Scientist: An isoleucine sits in a helix near the start of our target, a HIT-like protein, offering a hydrophobic side chain among polar neighbours. The target sequence is: MYNDNNIFAKILKGEIPCKKVYEDDYALSFHDINPKAPVHVLVVPKGKFTCFTDFALTSDKDFMEGYLKAIEKTADELGLNKDGYRIVFNNGKNGGQEVPHLHAHILGGKALAF

The starting minibinder, 75 residues long, is: GKKKVYGFFYYDPEDGELYVYIYVEEDGELYNAASSDERVIKFLKEKYPDKLEELEEDEEFARKVAEEVLEVLRQ

Folding the sequences together gives this model.
């Protein structure tokens, strides 16, 4: 069940500031405040999806396409296409998901160890 | 600049795990002022043992408790 009191819900409502990278009707992206790479950006959908599984099972085709394209547009705005980047979804407890609102991590700016 | 404190708490009653994320906004900048560590977790479980789920659900209570955690960490 989606909890409206999470930090990404408040960022989407404009109640908490963020360092915006890209925004459209499907998503908002912004810099992680505790970056794990020289470039570390989060891409959140503008919908009440708790995790990747929830999004995959409950979103419609337009939202799936829009969110995926917003992730690519975010990477493009960050200039990451030349040298490459990693997209990560941490799903659930064992995946290390800390905020119960779906977000993709974009990591770049250096070679990433696996 | 006026400081705003935000507390975000997740409590899993099945394994007793409590996760803490405290942010401070100052002059339009947001930073992580505290997170889960042993002192914070012990403090919360000792002071609010029956209200851990309320921390997750009640925004004003979470903010008040976040301010208390920041005071404890200054000690």
């Amino acid at each position: 069940m989606y909890n409206d009191n999470n930090i990404f819900a408040k960022i989407l409502k404009g109640e908490i500031p963020c360092k915006k990278v890209y925004e459209d009707d499907y998503a908002l992206s912004f810099h992680d405040i505790n970056p794990k790479a020289p470039v570390h950006v989060l891409v959140v959908p503008k919908g009440k999806f708790t995790c990747f599984t929830d999004f995959a099972l409950t979103s419609d085709k337009d939202f799936m396409e829009g969110y995926l394209k917003a992730i690519e547009k975010t990477a493009d705005e960050l200039g990451l296409n030349k040298d490459g980047y990693r997209i990560v979804f941490n799903n659930g407890k064992n995946g290390g998901q800390e905020v119960p609102h779906l977000h993709a991590h974009i990591l770049g700016g250096k070679a990433l160890a696996f | 600049g006026k400081k705003k404190v935000y507390g975000f708490f997740y409590y899993d009653p099945e394994d007793g795990e409590l996760y803490v994320y405290i942010y401070v906004e100052e002059d339009g900048e947001l930073y992580n002022a505290a997170s889960s560590d042993e002192r914070v977790i012990k403090f919360l479980k000792e002071k609010y043992p029956d209200k851990l789920e309320e921390l997750e659900e009640d925004e004003e209570f979470a903010r008040k408790v976040a301010e208390e955690v920041l005071e404890v960490l200054r000690q």

Colleague: Every structure and change in binding here is computed rather than measured. The starting design, our first incumbent, has no reliable placement on the target.

Scientist: Is the Y19E+E25R candidate a tighter or a looser binder?

Colleague: Looser, by prediction. Both replacements put charged side chains on the binder's second strand, but neither design docks convincingly, so contacts cannot explain the drop.

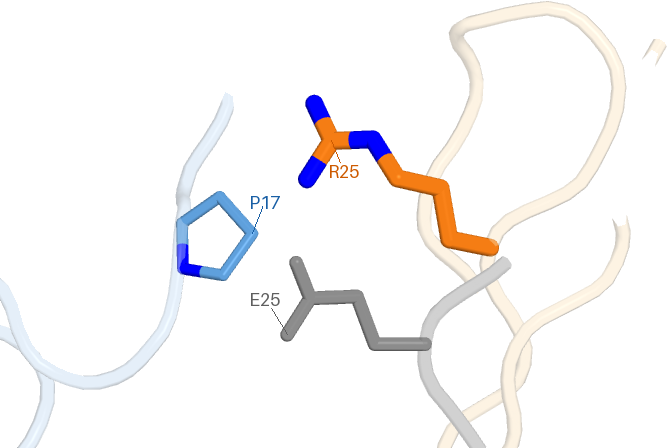
E25R is shown near target Pro17, with the old side chain gray, the new one orange and the target's residues blue. Each close-up shows one of several predicted models, with close polar atoms joined by dashes; some don't hold up in repeat predictions, and the text doesn't count them.

Scientist: Does the binder do better with N32F?

Colleague: No, predicted binding is worse. A small amide on the third strand becomes an aromatic ring, and there is still no dependable pose to interpret.

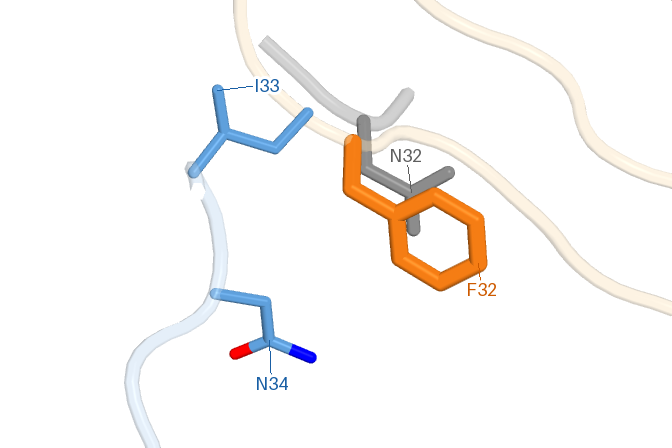
N32F is shown with target Ile33 and Asn34.

Scientist: E25V: good idea or bad idea?

Colleague: Good idea: predicted affinity rises greatly. The binder now has a defined pose, with its second-strand Val25 against target Pro17. Proline's nonpolar ring probably suits valine better than charged glutamate or arginine. This becomes the incumbent.

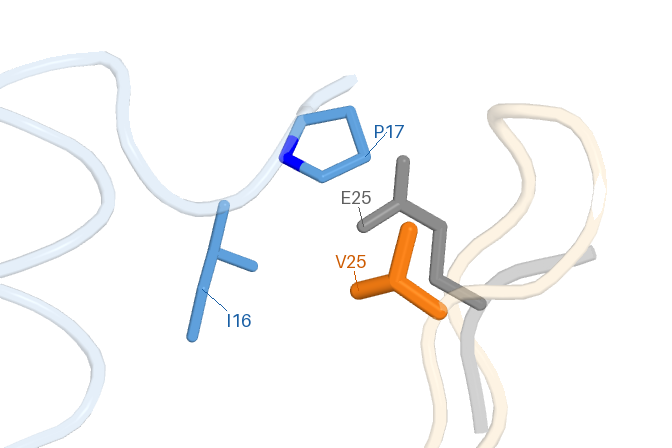
E25V is shown with target Ile16 and Pro17.

Scientist: Good or bad for binding: E57Y?

Colleague: Bad, with a large predicted loss. Glu57, in the binder's second helix, has no lasting target contact, yet with tyrosine the pose becomes uncertain. The contacts don't say why.

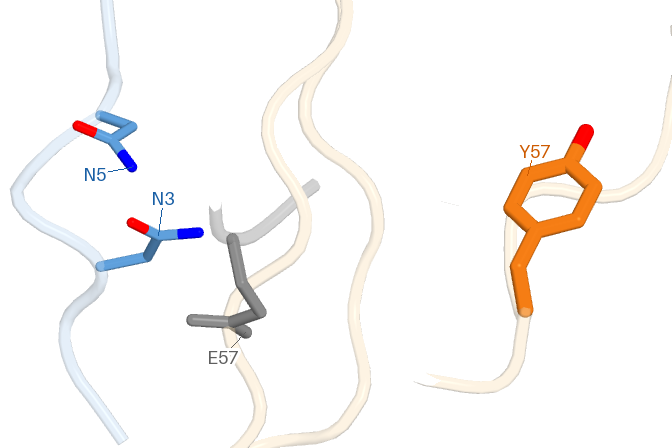
E57Y is laid onto the incumbent's pose beside target Asn3 and Asn5.

Scientist: Does Y10D+E29K improve recognition of the target?

Colleague: No, modelled recognition worsens. Tyr10, on the binder's first strand, rests against target Pro100, and aspartate gives that up. Third-strand position 29 makes no consistent contact with either charge. Either replacement could be responsible.

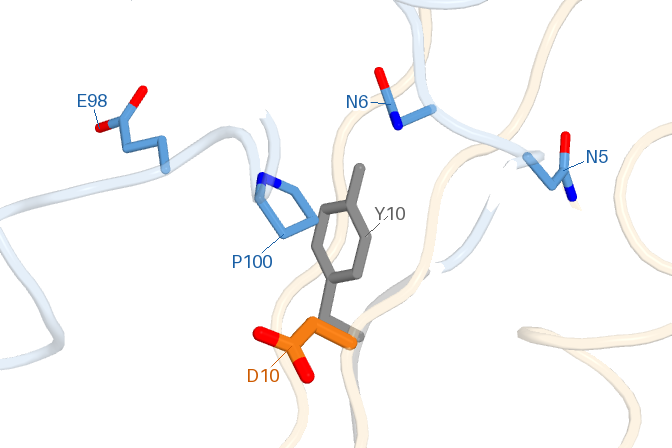
Y10D is shown with target Asn5, Asn6, Glu98 and Pro100.

Scientist: Is G28I+E59W tighter or looser than the incumbent?

Colleague: Far looser, as predicted binding goes. The binder's loop residue Gly28 grazes target Pro17, while Glu59, in its third helix, forms a salt bridge with target Lys10. With both enlarged, no reliable pose remains. Loop strain or tryptophan's bulk might contribute.

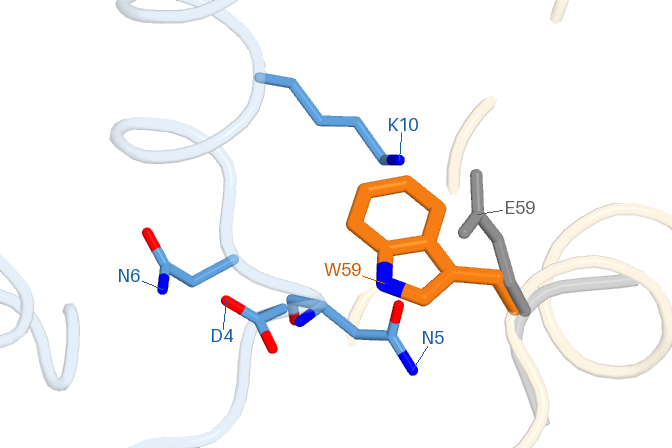
E59W is laid onto the incumbent's pose near target Asn5, Asn6 and Lys10.

Scientist: Does it bind better with Y21H+E59W?

Colleague: No, it is expected to bind worse. On the binder's second strand, His21 keeps tyrosine's contact with target Glu98 and adds a hydrogen bond, while binder Tyr10 gains contact with target Asn6, Glu98 and Val99. Trp59, however, abandons target Lys10 and only brushes Asn5. Added contacts need not bring a net gain.

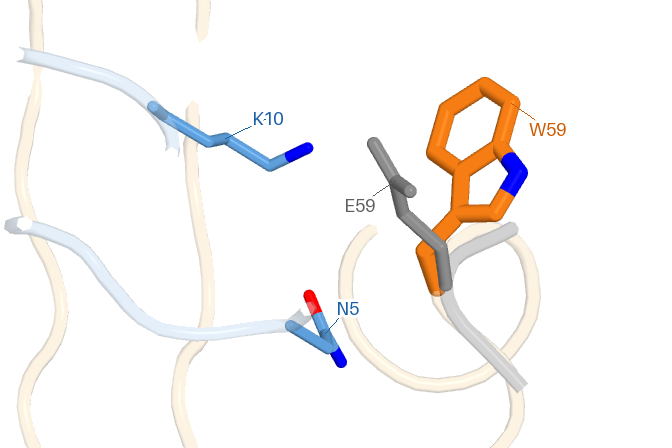
E59W is shown with target Asn5 and Lys10.

Scientist: What about Y21N+E57L, good idea or bad?

Colleague: Bad idea; computed binding drops sharply and the pose becomes unreliable. Asparagine may be too short to replace binder Tyr21 against target Glu98, but the leucine at 57 could equally be at fault.

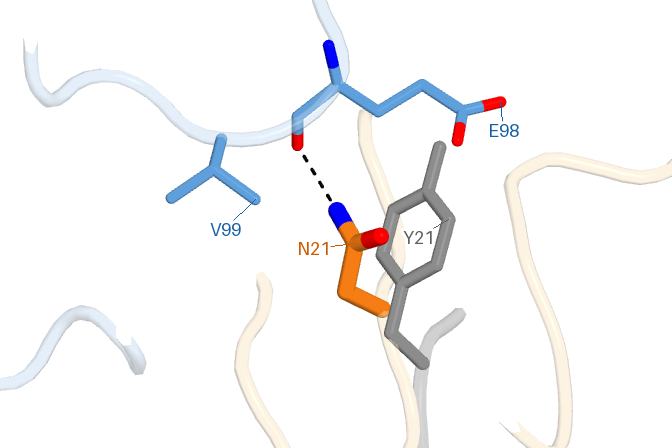
Y21N is shown with target Glu98 and Val99.

Scientist: Is F8E good or bad for binding?

Colleague: Very bad, in the prediction. Phe8, on the binder's first strand, nestles among target Asn5, Asn6, Ile7, Lys10 and Ile16. Glutamate leaves no convincing pose, plausibly because it removes the ring and puts a charge against two isoleucines.

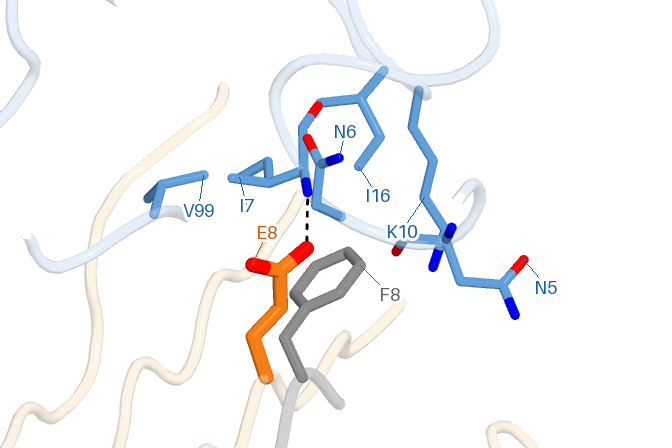
F8E is shown with target Asn5, Asn6, Ile7, Lys10, Ile16 and Val99.

Scientist: Does F8L confer better recognition?

Colleague: No, predicted recognition is far worse. Leucine is hydrophobic, but the binder again loses its defined placement. That suggests this patch needs phenylalanine's size and flat shape as well as its greasiness.

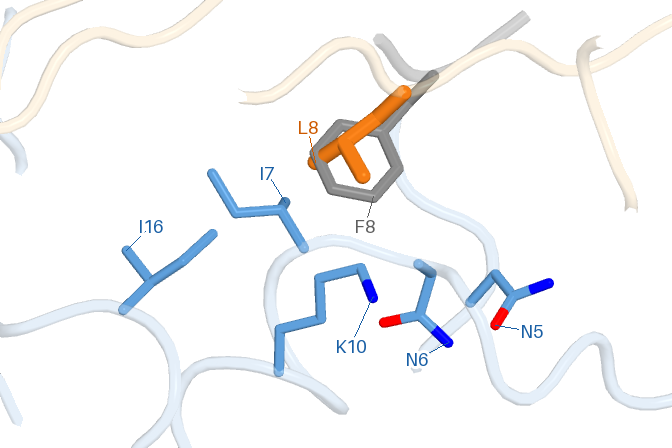
F8L is shown with target Asn5, Asn6, Ile7, Lys10 and Ile16.

Scientist: Tighter or looser with Y10S?

Colleague: Neither; expected affinity roughly matches the incumbent, which stays. Serine loses the contact with target Pro100, so that contact looks dispensable. The Y10D+E29K loss may therefore reflect its altered charges more than the missing ring.

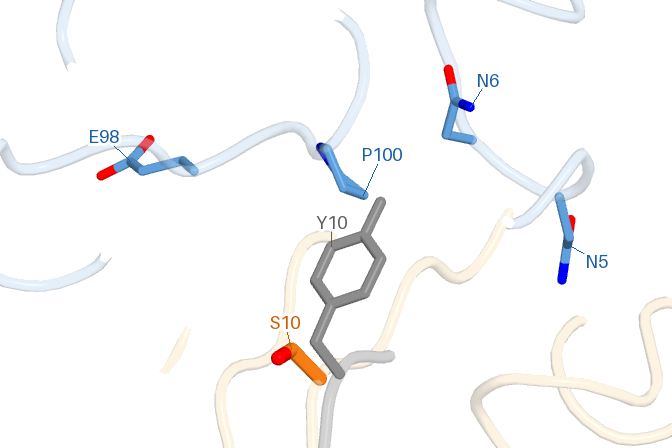
Y10S is shown with target Asn5, Asn6, Glu98 and Pro100.

Scientist: Is binding better with V25E+R39K?

Colleague: No, it is predicted to be far worse. Binder Val25 no longer meets target Pro17, and the pose is uncertain again. Arg39, in the binder's first helix, has no stable contact to lose, so reversing the earlier valine gain is the likelier cause.

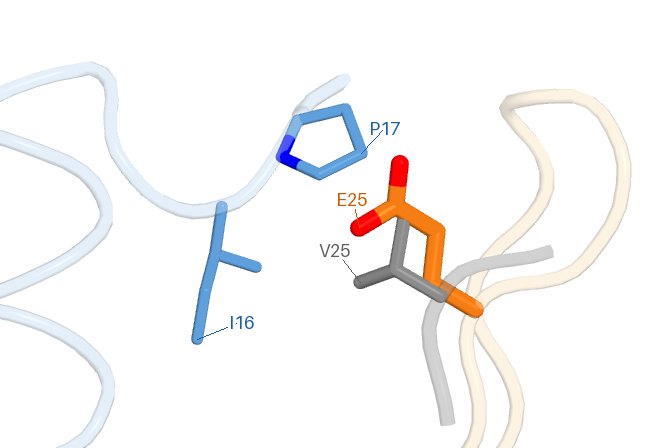
V25E is shown with target Ile16 and Pro17.

Scientist: Y21Q+N32Q: good idea or bad?

Colleague: Good idea; modelled affinity rises. Binder Gln21 trades tyrosine's packing for a hydrogen bond to the backbone of target Glu98. Where binder Asn32 only skims target Ile33 and Asn34, the longer Gln32 hydrogen-bonds to Asn34. Binder Glu56 also gains a backbone hydrogen bond to target Asn5. Glutamine's reach seems to suit these target loops, though neither replacement earns separate credit. Both join the incumbent.

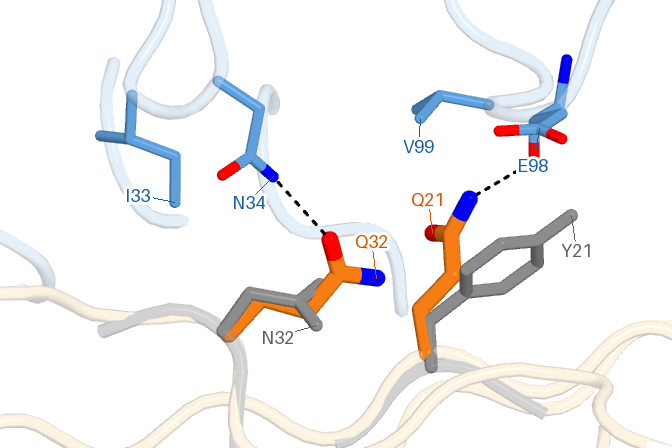
Y21Q+N32Q is shown with target Ile33, Asn34, Glu98 and Val99.

Scientist: Good or bad: F8I?

Colleague: Bad, by a wide predicted margin. Of phenylalanine's target partners, isoleucine keeps only Asn6 and Ile7. The hydrogen bonds from binder Gln32 to target Asn34 and from binder Glu56 to target Asn3 disappear, and target Lys93 switches its salt bridge from binder Asp15 to Glu17. The ring apparently helps seat the whole interface.

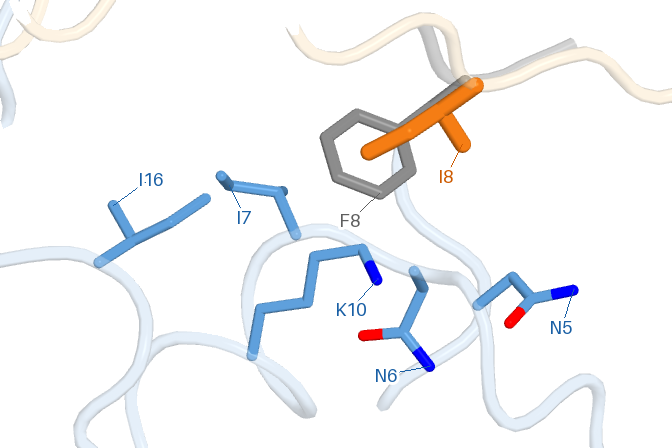
F8I is shown with target Asn5, Asn6, Ile7, Lys10 and Ile16.

Scientist: Does E57Y+R63D improve recognition?

Colleague: Yes, computed recognition improves, and both are carried forward. Binder Glu57, which by now makes a backbone hydrogen bond to target Asn5, becomes a tyrosine lying against target Asn3. Position 63, in the binder's third helix, has no persistent contact either way. Since E57Y alone does badly in the earlier design, the difference may come from Asp63, the two glutamines, or both.

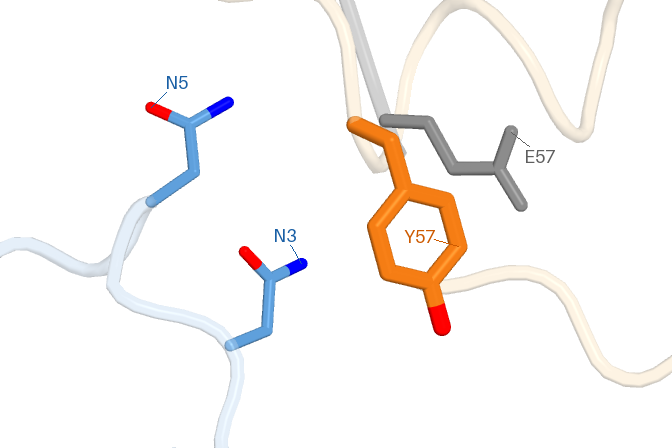
E57Y is shown with target Asn3 and Asn5.

Scientist: Against that incumbent, is E17A+E56R tighter or looser?

Colleague: Looser, the prediction says. Alanine on the binder's second strand loses Glu17's faint touch on target Lys93. In the second helix, Arg56 retains the backbone hydrogen bonds to target Asn3 and Asn5, and binder Glu59 gains contact with Asn5. These shifts explain little; losing negative charge near the target's lysines might matter.

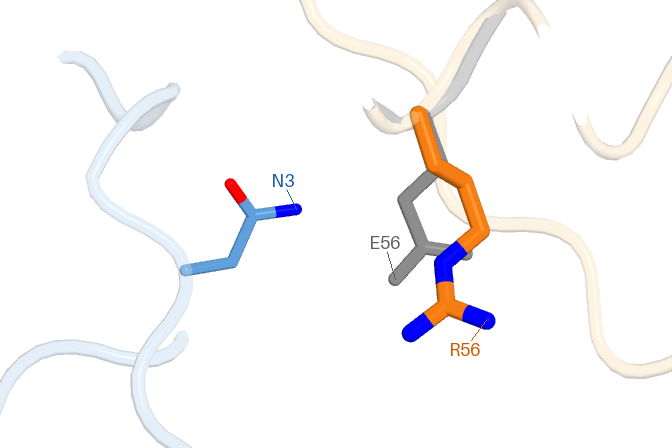
E56R is shown with target Asn3.

Scientist: Does the binder hold the target better with L30W?

Colleague: No, far worse in the model. Leu30, on the binder's third strand, fits against target Ile7, Ile16 and Ile33. Tryptophan keeps those, adds Ile11 and Pro17, and hydrogen-bonds to Pro17's backbone, while binder Val25 reaches Ile16. But binder Tyr23 loses target Ile33, and binder Gln32 loses its bond to Asn34. The larger ring probably displaces its neighbours.

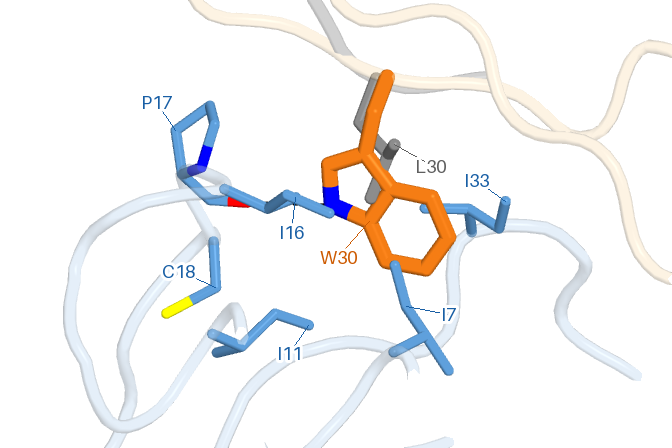
L30W is shown with target Ile7, Ile11, Ile16, Pro17 and Ile33.

Scientist: Is E17D+E59P a good idea or a bad one?

Colleague: Neither, really. Predicted binding holds steady, and the incumbent stays. Binder Asp17 forms a salt bridge with target Lys93, while Pro59 gives up the bridge to target Lys10 and leans on Asn5. A backbone hydrogen bond to that asparagine passes from binder Glu56 to Tyr57. The changes might cancel, or each might matter little.

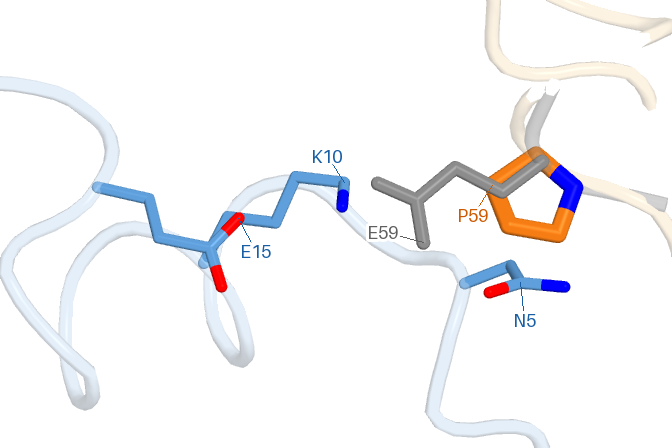
E59P, from the paired candidate, is shown with target Asn5, Lys10 and Glu15.

Scientist: Good or bad for binding: E59P alone?

Colleague: Neither, by prediction, so it isn't kept. Proline only grazes target Asn5 and Lys10, yet needs no compensation from binder Asp17. Binder Glu59 sits near the like charge of target Glu15, and that repulsion may offset its salt bridge.

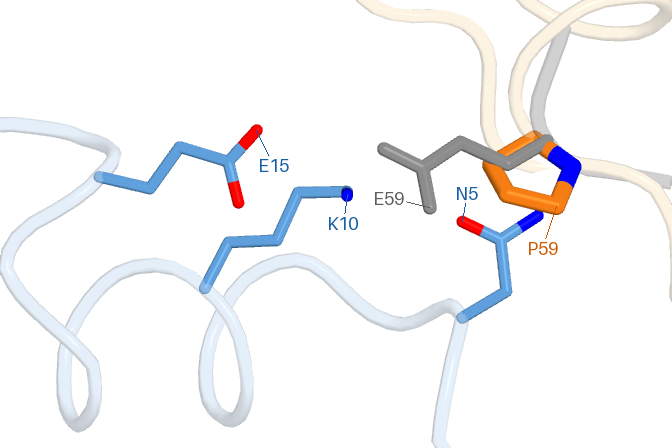
E59P alone is shown with target Asn5, Lys10 and Glu15.

Scientist: Which design comes out best overall?

Colleague: The one carrying Y21Q+E25V+N32Q+E57Y+R63D, with a confidently modelled interface and far better predicted binding than the start. Its sequence is: GKKKVYGFFYYDPEDGELYVQIYVVEDGELYQAASSDERVIKFLKEKYPDKLEELEYDEEFADKVAEEVLEVLRQ

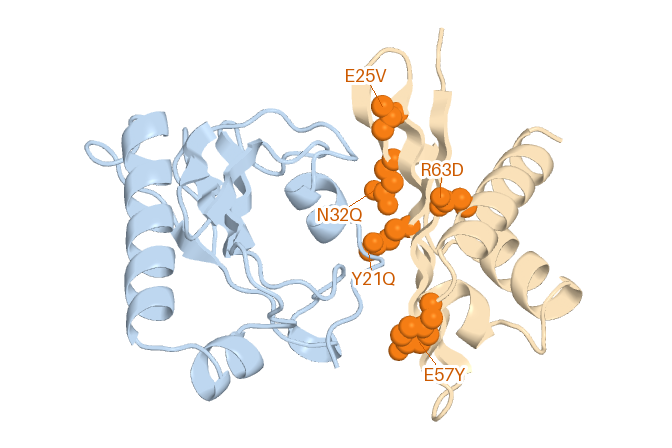
The final complex shows the target in pale blue and the binder in pale orange, with side chains that differ from the start as orange spheres.

Scientist: So what does this target want from a binder?

Colleague: The predictions favor a closely fitted hydrophobic centre: binder Phe8 and Leu30 against target Ile7 and Ile16, and a small nonpolar Val25 against target Pro17. Binder Tyr6 and Tyr23 extend that surface, although no candidate tests them.

Around it, they favor polar side chains with enough reach, namely the binder's Gln21 and Gln32 together, bonding to target Glu98's backbone and to Asn34. Binder Glu56 makes backbone hydrogen bonds to target Asn3 and Asn5, and binder Asp15 pairs with target Lys93. Tyr57 is favored only in the binder that also has Asp63 and both glutamines. The binder's edges are more forgiving, tolerating serine at 10 or proline at 59.

They argue against a charge at binder position 25, an aliphatic or acidic substitute for the ring at 8, and tryptophan's bulk at 30, even when it touches more of the target.